User: An arginine sits on a loop beside a helix in the N-acetyltransferase GCN5, and my nanobody is modelled against both features.

The target is: MSLPIRTARVEDAAAIHAIYAPSITHGVATFETELPGVDAMAGRILARLQHYPWLVWEEAGDVLAYAYAGRFRERAAYDWIAETSIYVRDDAQRRGIARRLYGVLLDVMREQGLTQAVGVITLPGTVSVAMHEAMGFTPAGVWRQSGYKLGQWWDVGVWQKELQPAANPPRPVTPFPRLAPAQRQTPLDHGDDALG

The starting nanobody is: QVQLQESGGGLVQPGGSLRLSCAASGFNLKDDVMSWVRQAPGEGREWVSGIVIDSDFTDYADSVKGRFTIARDNVKNTLYLLMDSLKSDDTAVYYCAKYTVKLDGGDEDEKPSWGQGTQVTVSS

This is the structural model for those sequences.
């Protein structure tokens, strides 16, 4: 049975916005403090899809979660590492969605030729830390008291996963639109594994 | 400073066509997106179509796919929306918008730039 995962479309902007909004107003999973408009979210989806995967988990027309990759740093020397993000709608948590969606995202990133993935987690972030470590990420550093939100300072941790060995010299990363359709969903995204 | 000016709206019968123009200045960042966004009376803003500046990749809302075409002229810095097979549901003020989207992880985007809008009315 295939997982209910697909590439995001600009029509998903409203649903993605609704999933994201609580993190702006009531949480610290993002340090963004001003909620973008739905039209701005559409722009983010469109622009990021030119380079990186943006995936959604959809059941019966409802988007329950999304995950995407983004540029780690602007300089081209960093082209083979990318930052990942994942958000699950509050009422859809604890169903194994995050691990499965993130697993497919990492598989697509691997098909692109990316070699490293980085998750940035506001601490203590116990659930997110546990999920990342279960996915094979390991701690790569802590930025102490580096973000201010909701009236306090927060530590920010970095978790890193090697996606695949890097060639020397490395081959250019394949932008997401240049992947074949099969590469945008790997065979492993059909498996019932212990990730979930 | 980005400035956007829409034109080309008007009154048209169902099934008709219009071409909207958006003259733009003060842009061309690598990751910019230009979009058409519409707002019908008493409703929120609806994204209609967009183009990623550095790749010319375009996309459309399902409600307009196959009927509307977004295009641009880089020499004139002008964005177009070619609207065919217009329906009464397309009646709205149409805005051109520019988004500077940062692809870096958690960085906030710059605030979008908006035009003043142009009215499209589809009625028999």
């Amino acid at each position: 049975m295939s997982l209910p995962i697909r590439t995001a479309r600009v029509e998903d902007a409203a649903a993605i916005h609704a999933i994201y909004a609580p993190s702006i107003t009531h949480g610290v999973a993002t340090f963004e403090t001003e909620l973008p408009g739905v039209d701005a979210m559409a722009g983010r989806i469109l622009a990021r899809l030119q380079h990186y995967p943006w995936l959604v988990w959809e059941e019966a027309g409802d988007v329950l979660a999304y995950a995407y990759a983004g540029r780690f740093r602007e300089r081209a020397a960093y082209d083979w590492i990318a930052e990942t993000s994942i958000y699950v709608r509050d009422d859809a948590q604890r169903r194994g969605i995050a691990r499965r969606l993130y697993g497919v995202l990492l598989d697509v990133m691997r098909e692109q030729g990316l070699t490293q993935a980085v998750g940035v987690i506001t601490l203590p972030g116990t659930v997110s830390v546990a999920m990342h470590e279960a996915m094979g990420f390991t701690p790569a550093g802590v930025w102490r008291q580096s973000g201010y939100k909701l009236g306090q300072w927060w530590d920010v941790g970095v978790w890193q996963k090697e996606l695949q060995p890097a060639a020397n010299p490395p081959r250019p990363v394949t932008p997401f639109p240049r992947l074949a359709p099969a590469q945008r969903q790997t065979p492993l995204d059909h498996g019932d594994d212990a990730l979930g | 400073q980005v400035q956007l000016q829409e034109s080309g709206g008007g009154l048209v019968q169902p099934g008709g066509s219009l071409r909207l123009s958006c003259a733009a200045s003060g842009f061309n960042l690598k990751d910019d997106v230009m979009s058409w966004v519409r707002q019908a009376p008493g409703e929120g803003r609806e994204w209609v179509s967009g183009i990623v500046i550095d790749s010319d990749f375009t996309d459309y809302a399902d409600s307009v796919k196959g009927r509307f075409t977004i295009a641009r002229d880089n020499v004139k810095n002008t964005l177009y929306l070619l609207m065919d097979s217009l329906k009464s549901d397309d009646t709205a003020v149409y805005y051109c918008a520019k988004y500077t989207v940062k692809l870096d992880g958690g960085d906030e985007d710059e605030k979008p730039s908006w035009g003043q809008g142009t009215q499209v009315t589809v009625s028999s």

Advisor: That is target R71, numbering each chain sequentially rather than by an antibody scheme. Every structure here is computed rather than measured, as is every gain, loss or tie. Each variant is compared with the parent sequence, the best so far, and only improvements carry forward.

User: Binder S55 in CDR2 grazes target Q50. In CDR3, E108 grazes target E32, while E110 and P112 have no steady partners. Are S55T, E108D, E110T and P112T likely to make the binder stickier?

Advisor: Yes, it is predicted to be much stickier, and this becomes the parent sequence. D108 lies against target R44 and forms a salt bridge with R48, T110 hydrogen-bonds to target R44, and binder D104 pairs with target R71. Engaging these arginines probably helps, though no single mutation can take the credit.

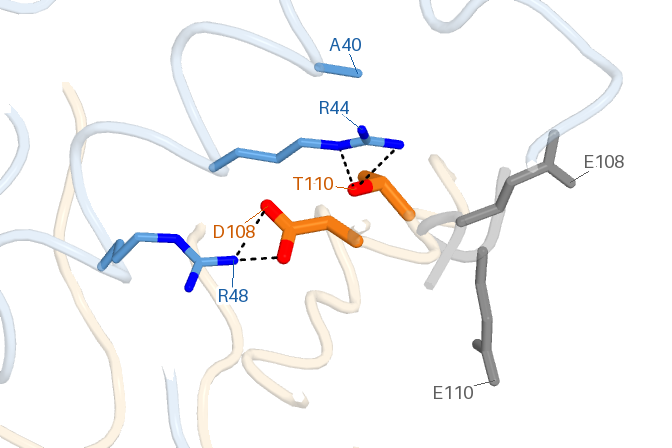
E108D and E110T near target A40, R44 and R48, with old side chains gray, new ones orange and target residues blue. These views use one predicted model apiece and draw its polar contacts as dashes; the description keeps to bonds found in a majority of the models.

User: I'm planning K30Y, Y99W, G105Y and D107V. K30 brushes target E74, Y99 hydrogen-bonds to target D39, G105's backbone to target R48 and R71, and D107 to target T30. What happens to binding?

Advisor: Predicted binding decreases sharply. No reliable pose emerges, so lost hydrogen bonds and crowding are only plausible explanations.

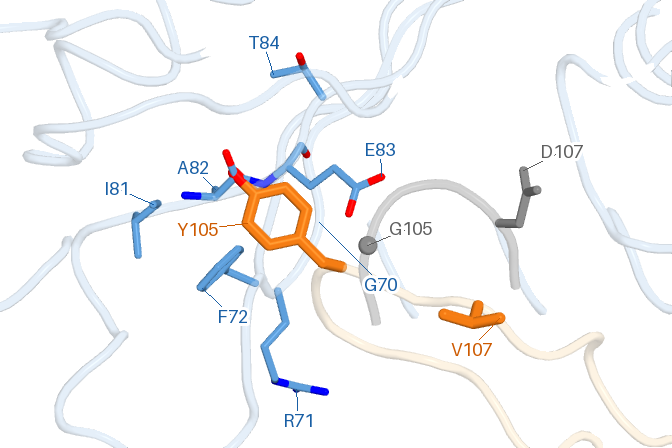
G105Y and D107V near target G70, R71 and E83.

User: Binder V101 rests against target R44 and A47. Relative to the parent sequence, would V101N be expected to raise or lower binding?

Advisor: Raise it, the predictions say, so it carries forward. N101 only skims target G43, R44 and A47, while binder W47, D59 and L103 gain packing and some other contacts disappear. The interface may settle differently, but the contacts offer no clear explanation.

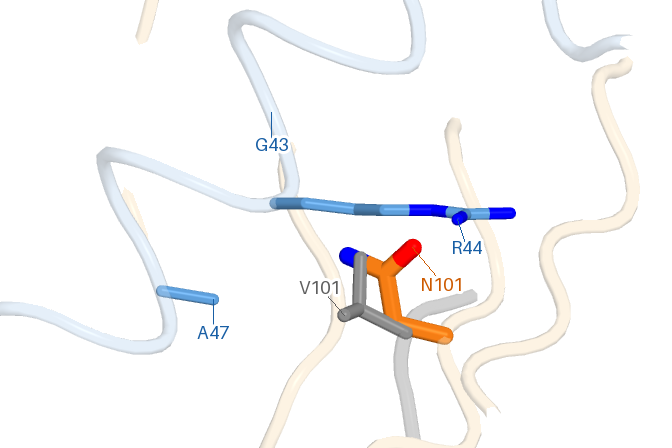
V101N beside target G43, R44 and A47.

User: Binder K30 and D109 sit near like charges, target R71 and E32 respectively, and G106's backbone bonds to target E83. Are K30R, G106S and D109T likely to make it stickier?

Advisor: Yes, it is expected to be stickier, and all three join the parent sequence. R30 lies against target H51 and R71, S106 adds a hydrogen bond to target E83, and T109 removes a likely repulsion. Together these may outweigh the loss of binder D31's salt bridge to target R71.

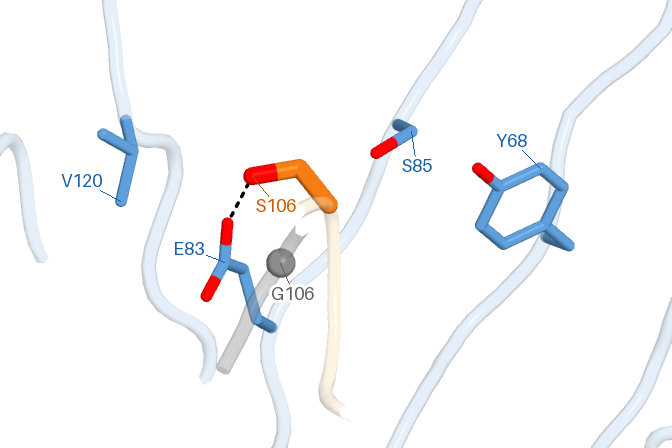
G106S among target Y68, E83, S85 and V120.

User: Binder F57 leans on target L46 and Q50. What happens to binding if I introduce F57I?

Advisor: Computed binding decreases. I57 keeps target Q50 but loses L46, suggesting that the shorter, branched side chain cannot span both.

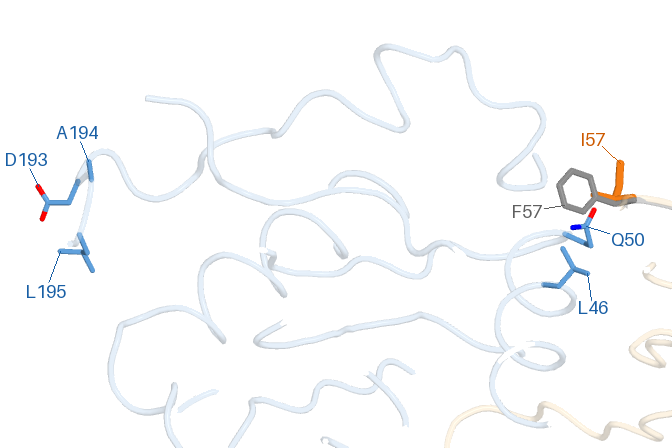
F57I beside target L46 and Q50.

User: Binder L103 lies along target R44 and R48. Would L103D be expected to raise or lower binding?

Advisor: Lower it, and by a large predicted margin, although D103 forms a salt bridge with target R48 and bonds to R71's backbone. Arginine has a greasy stem as well as a charged tip. Leucine may suit those stems, whereas aspartate pays to shed its water.

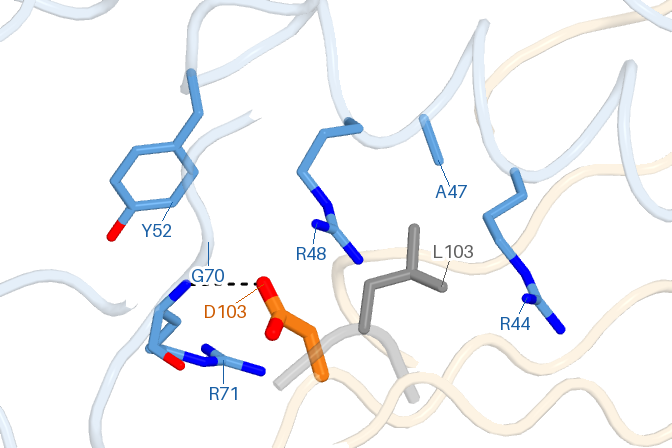
L103D among target R44, R48 and R71.

User: Are F57R, T109Y and T110S likely to make it stickier? F57 covers target L46 and Q50, while T109 grazes target R44 and T110 hydrogen-bonds to it.

Advisor: No, it is predicted to be far less sticky, with no dependable pose. Placing a charge against target L46 could be costly, but the other mutations may contribute.

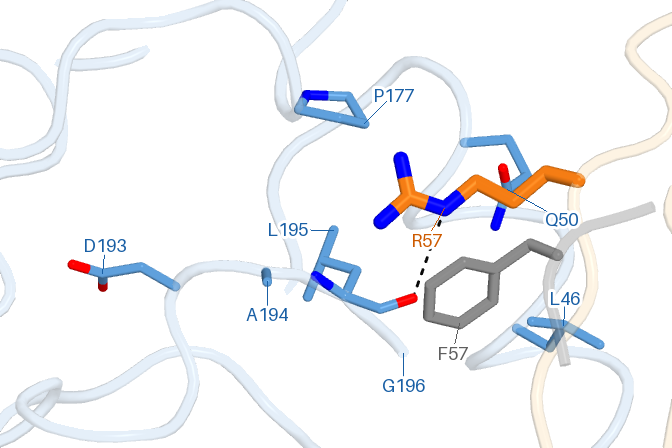
F57R near target L46, Q50 and P177.

User: I'm planning F57M alone, keeping a nonpolar side chain against target L46 and Q50. What happens?

Advisor: Modelled binding decreases. M57 retains both contacts and also reaches target L49, so lost partners do not explain it. Since isoleucine falls short too, this surface may prefer a flat, rigid ring.

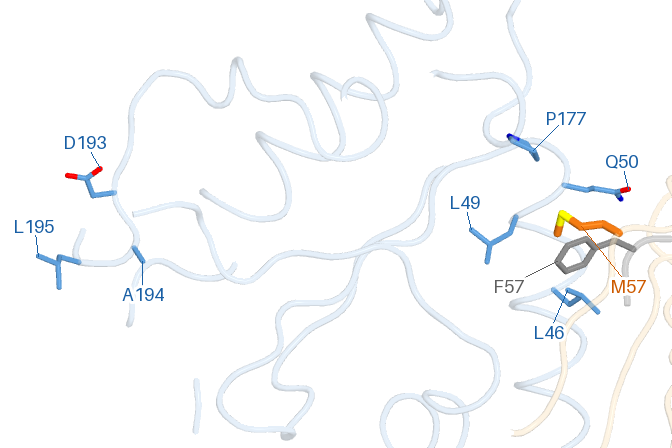
F57M beside target L46, L49 and Q50.

User: Binder D108 rests on target R44 and pairs with R48's charge. Would D108T be predicted to raise or lower binding?

Advisor: Neither; predicted binding is about the same, and D108 stays. T108 still rests on target R44 and hydrogen-bonds to R48, so a neutral polar partner seems sufficient.

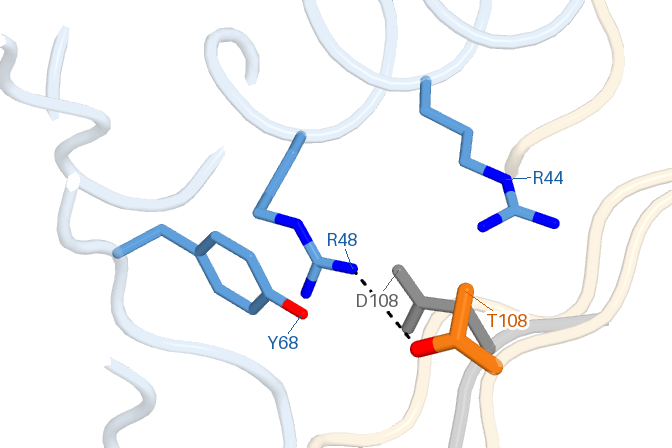
D108T near target R44, R48 and Y68.

User: Binder R30 contacts target H51 and R71, V33 meets target G43, and D59 touches target V10 and L46. Are R30N, V33F and D59N likely to make it stickier?

Advisor: No, expect it to be much less sticky. N30 has no stable partner, F33 reaches target G43 and L46, and N59 keeps the old contacts. Losing R30's packing is a plausible cause, as is wedging a ring against the helix.

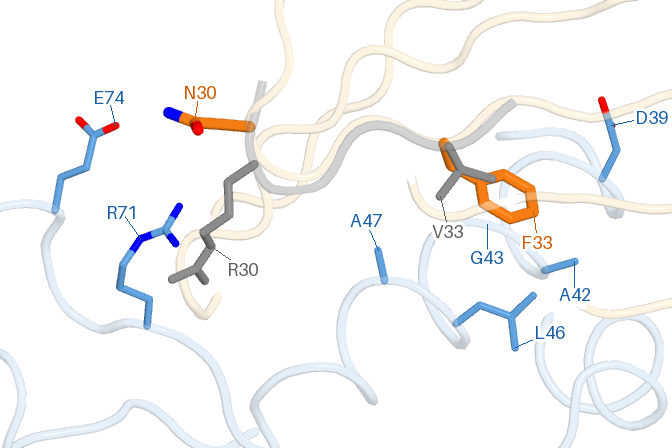
V33F and R30N with target G43, L46 and R71.

User: I'm planning D59Y, L103D and T109Q. D59 touches target V10 and L46, L103 covers target R44 and R48, and T109 skims target R44. What happens to binding?

Advisor: It decreases in the prediction. Y59 adds a hydrogen bond to target E11 and D103 again pairs with target R48, but binder Y99 loses its bond to target D39. The drop is smaller than with L103D alone, so the accompanying mutations may partly compensate.

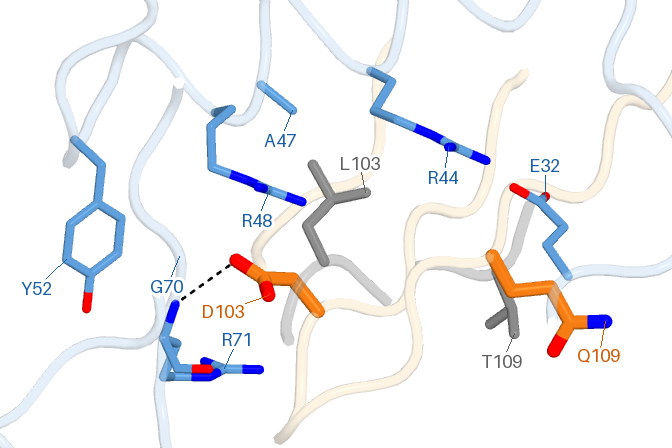
L103D and T109Q near target E32, R44, R48 and R71.

User: Would G50W, Y99E, D104Q and G105L be expected to raise or lower binding? G50 and D104 lightly touch target L46 and R71 respectively, Y99 bonds to target D39, and G105 to target R71's backbone.

Advisor: Lower it greatly, by the predictions, which yield no trustworthy pose. E99 might repel target D39, and replacing the glycines might crowd the interface.

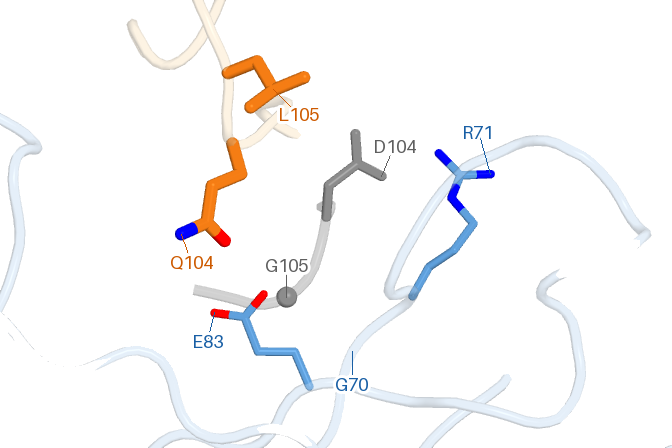
G105L and D104Q near target G70, R71 and E83.

User: Binder V52 and F57 share target L46 and Q50, with V52 also on A47, while N101 skims the same helix. Are V52F, F57R and N101Y likely to make it stickier?

Advisor: No, it is computed to be far less sticky and cannot be placed confidently. Both variants containing F57R fare poorly, though here the new rings could also obstruct the helix.

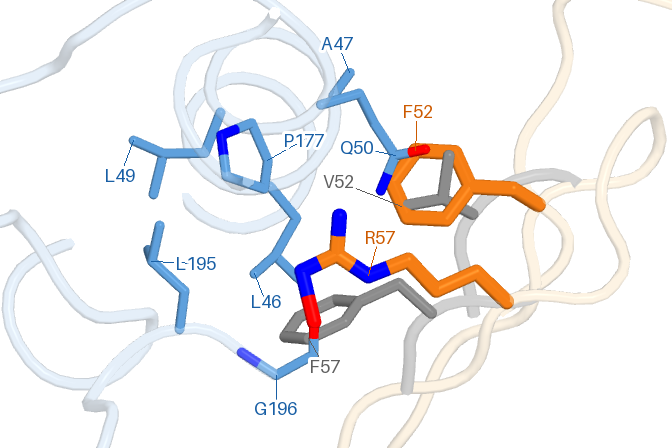
V52F and F57R near target L46, A47 and Q50.

User: I'm planning R30L, D31F, V33I and Y99F. R30 contacts target H51 and R71, D31 grazes target A47 and H51, V33 meets target G43, and Y99 bonds to target D39. What happens?

Advisor: Expected binding decreases steeply, and the pose is uncertain. Phenylalanine lacks tyrosine's hydrogen-bonding hydroxyl, and a greasier CDR1 may suit this polar edge poorly. These effects cannot be separated.

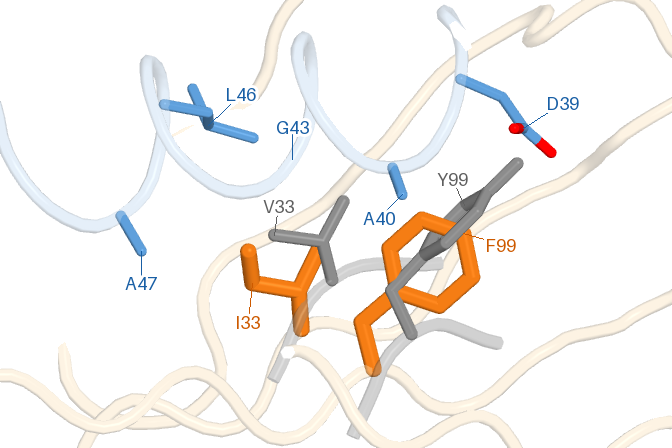
V33I and Y99F near target D39, A40 and G43.

User: Would Y99V, N101I and D104N be predicted to raise or lower binding? Y99 covers target D39 and A40, N101 skims target G43, R44 and A47, and D104 brushes target R71.

Advisor: Lower it substantially, according to the modelling. V99 hardly reaches target D39, I101 settles on target G43, and binder R30 and L103 each lose some packing. Valine may simply be too short to replace tyrosine, although it is not tested alone.

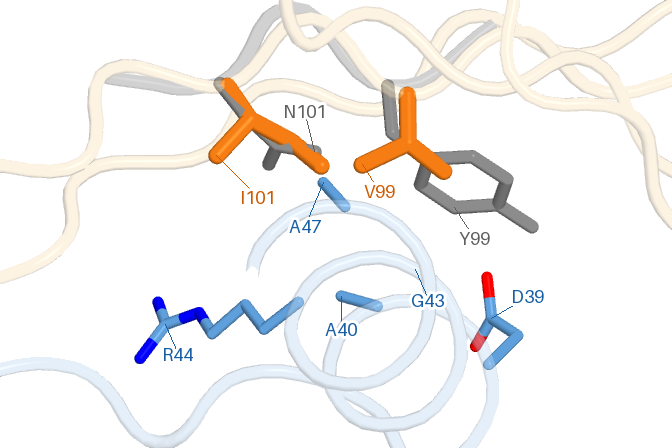
N101I and Y99V beside target D39, A40, G43 and R44.

User: Binder D31 grazes target A47 and H51, G105 bonds to target R71's backbone, and D108 pairs with target R48. Are D31L, G105F and D108T likely to make it stickier?

Advisor: No, it is predicted to be much less sticky, without a credible pose. D108T alone is neutral, which points toward D31L, G105F or the combination.

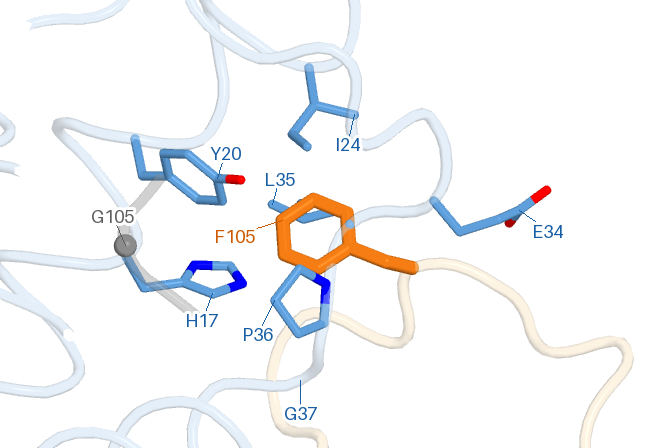
G105F, overlaid on the parent's pose, near target H17, Y20 and I24.

User: I'm planning D31L, D104S, G105A and T112S. D31, D104 and T112 only brush the target, at A47 and H51, R71, and A40 respectively, while G105 bonds to target R71's backbone. What happens?

Advisor: Computed binding decreases heavily. S104 bonds to target R48 and E83, and A105 trades target R71 for Y68, E83 and T84. Binder R30 also loses target H51 and R71. The loops seem to shift, with the new contacts failing to repay those lost.

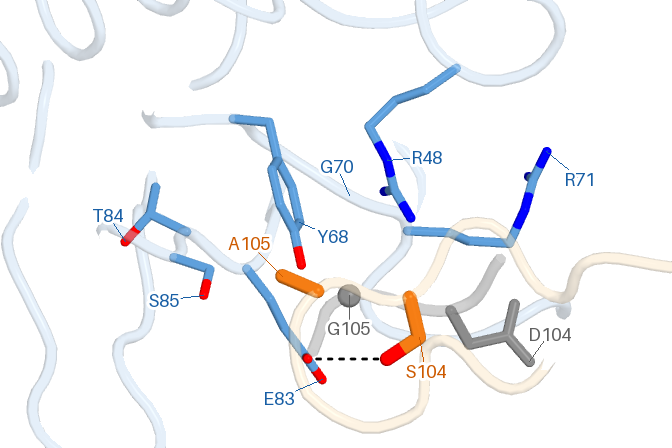
G105A and D104S among target R48, Y68, R71 and E83.

User: Would G50A, Y99H, D104Y and D108Q be expected to raise or lower binding? G50 grazes target L46, Y99 bonds to target D39, D104 brushes target R71, and D108 pairs with target R48.

Advisor: Neither; predicted binding is roughly unchanged, so the parent sequence stands. H99 covers target D39 and A40 and bonds to D39's backbone, Y104 bonds to target R48 and E74, and Q108 to target Y20 and R48. These replacements may preserve the needed chemistry, or gains may mask losses.

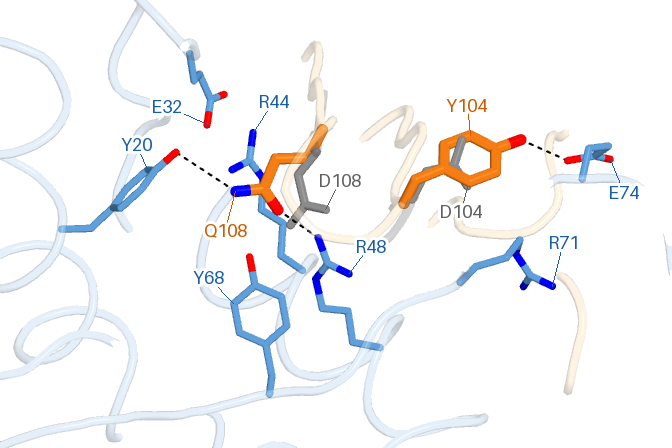
D108Q and D104Y near target Y20, R48, R71 and E74.

User: Which design comes out best overall, and what does this target want?

Advisor: The best carries K30R, S55T, V101N, G106S, E108D, D109T, E110T and P112T. It is predicted to bind far better than the start, with a confidently modelled interface.

Its sequence is: QVQLQESGGGLVQPGGSLRLSCAASGFNLRDDVMSWVRQAPGEGREWVSGIVIDTDFTDYADSVKGRFTIARDNVKNTLYLLMDSLKSDDTAVYYCAKYTNKLDGSDDTTKTSWGQGTQVTVSS

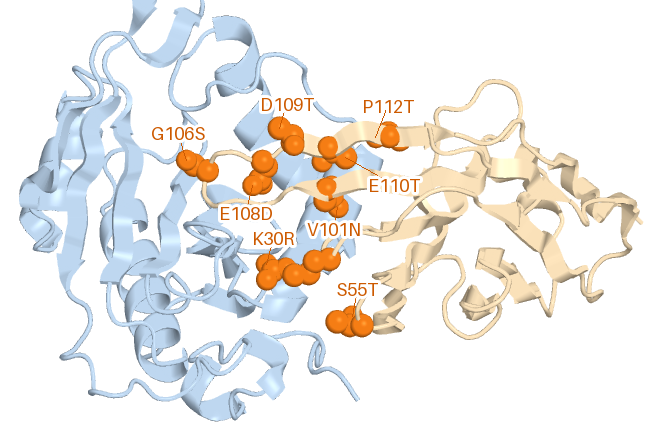
The whole final complex, with the target pale blue, the binder pale orange and side chains that differ from the start as orange spheres.

The predictions favor nonpolar cover on the target's helical face: binder W47 on target V10 and A42, and binder V52 and F57 on target L46 and Q50. Around target R44 and R48, they favor binder L103 for packing, with polar partners at 108 and 110, and 108 need not be charged. The clearest evidence, from single mutations, supports an aromatic ring at 57, leucine over aspartate at 103, and asparagine over valine at 101.

Combined mutations more tentatively favor a hydrogen-bonding ring at binder 99 for target D39, glycine at 105 for target R71's backbone, serine at 106 for target E83, and arginine at 30 against target H51 and R71.

The predictions discourage enlarging binder G105, making CDR1 greasier, or trading established packing for a tempting salt bridge. Even on this arginine-rich surface, an added acid can lower expected binding.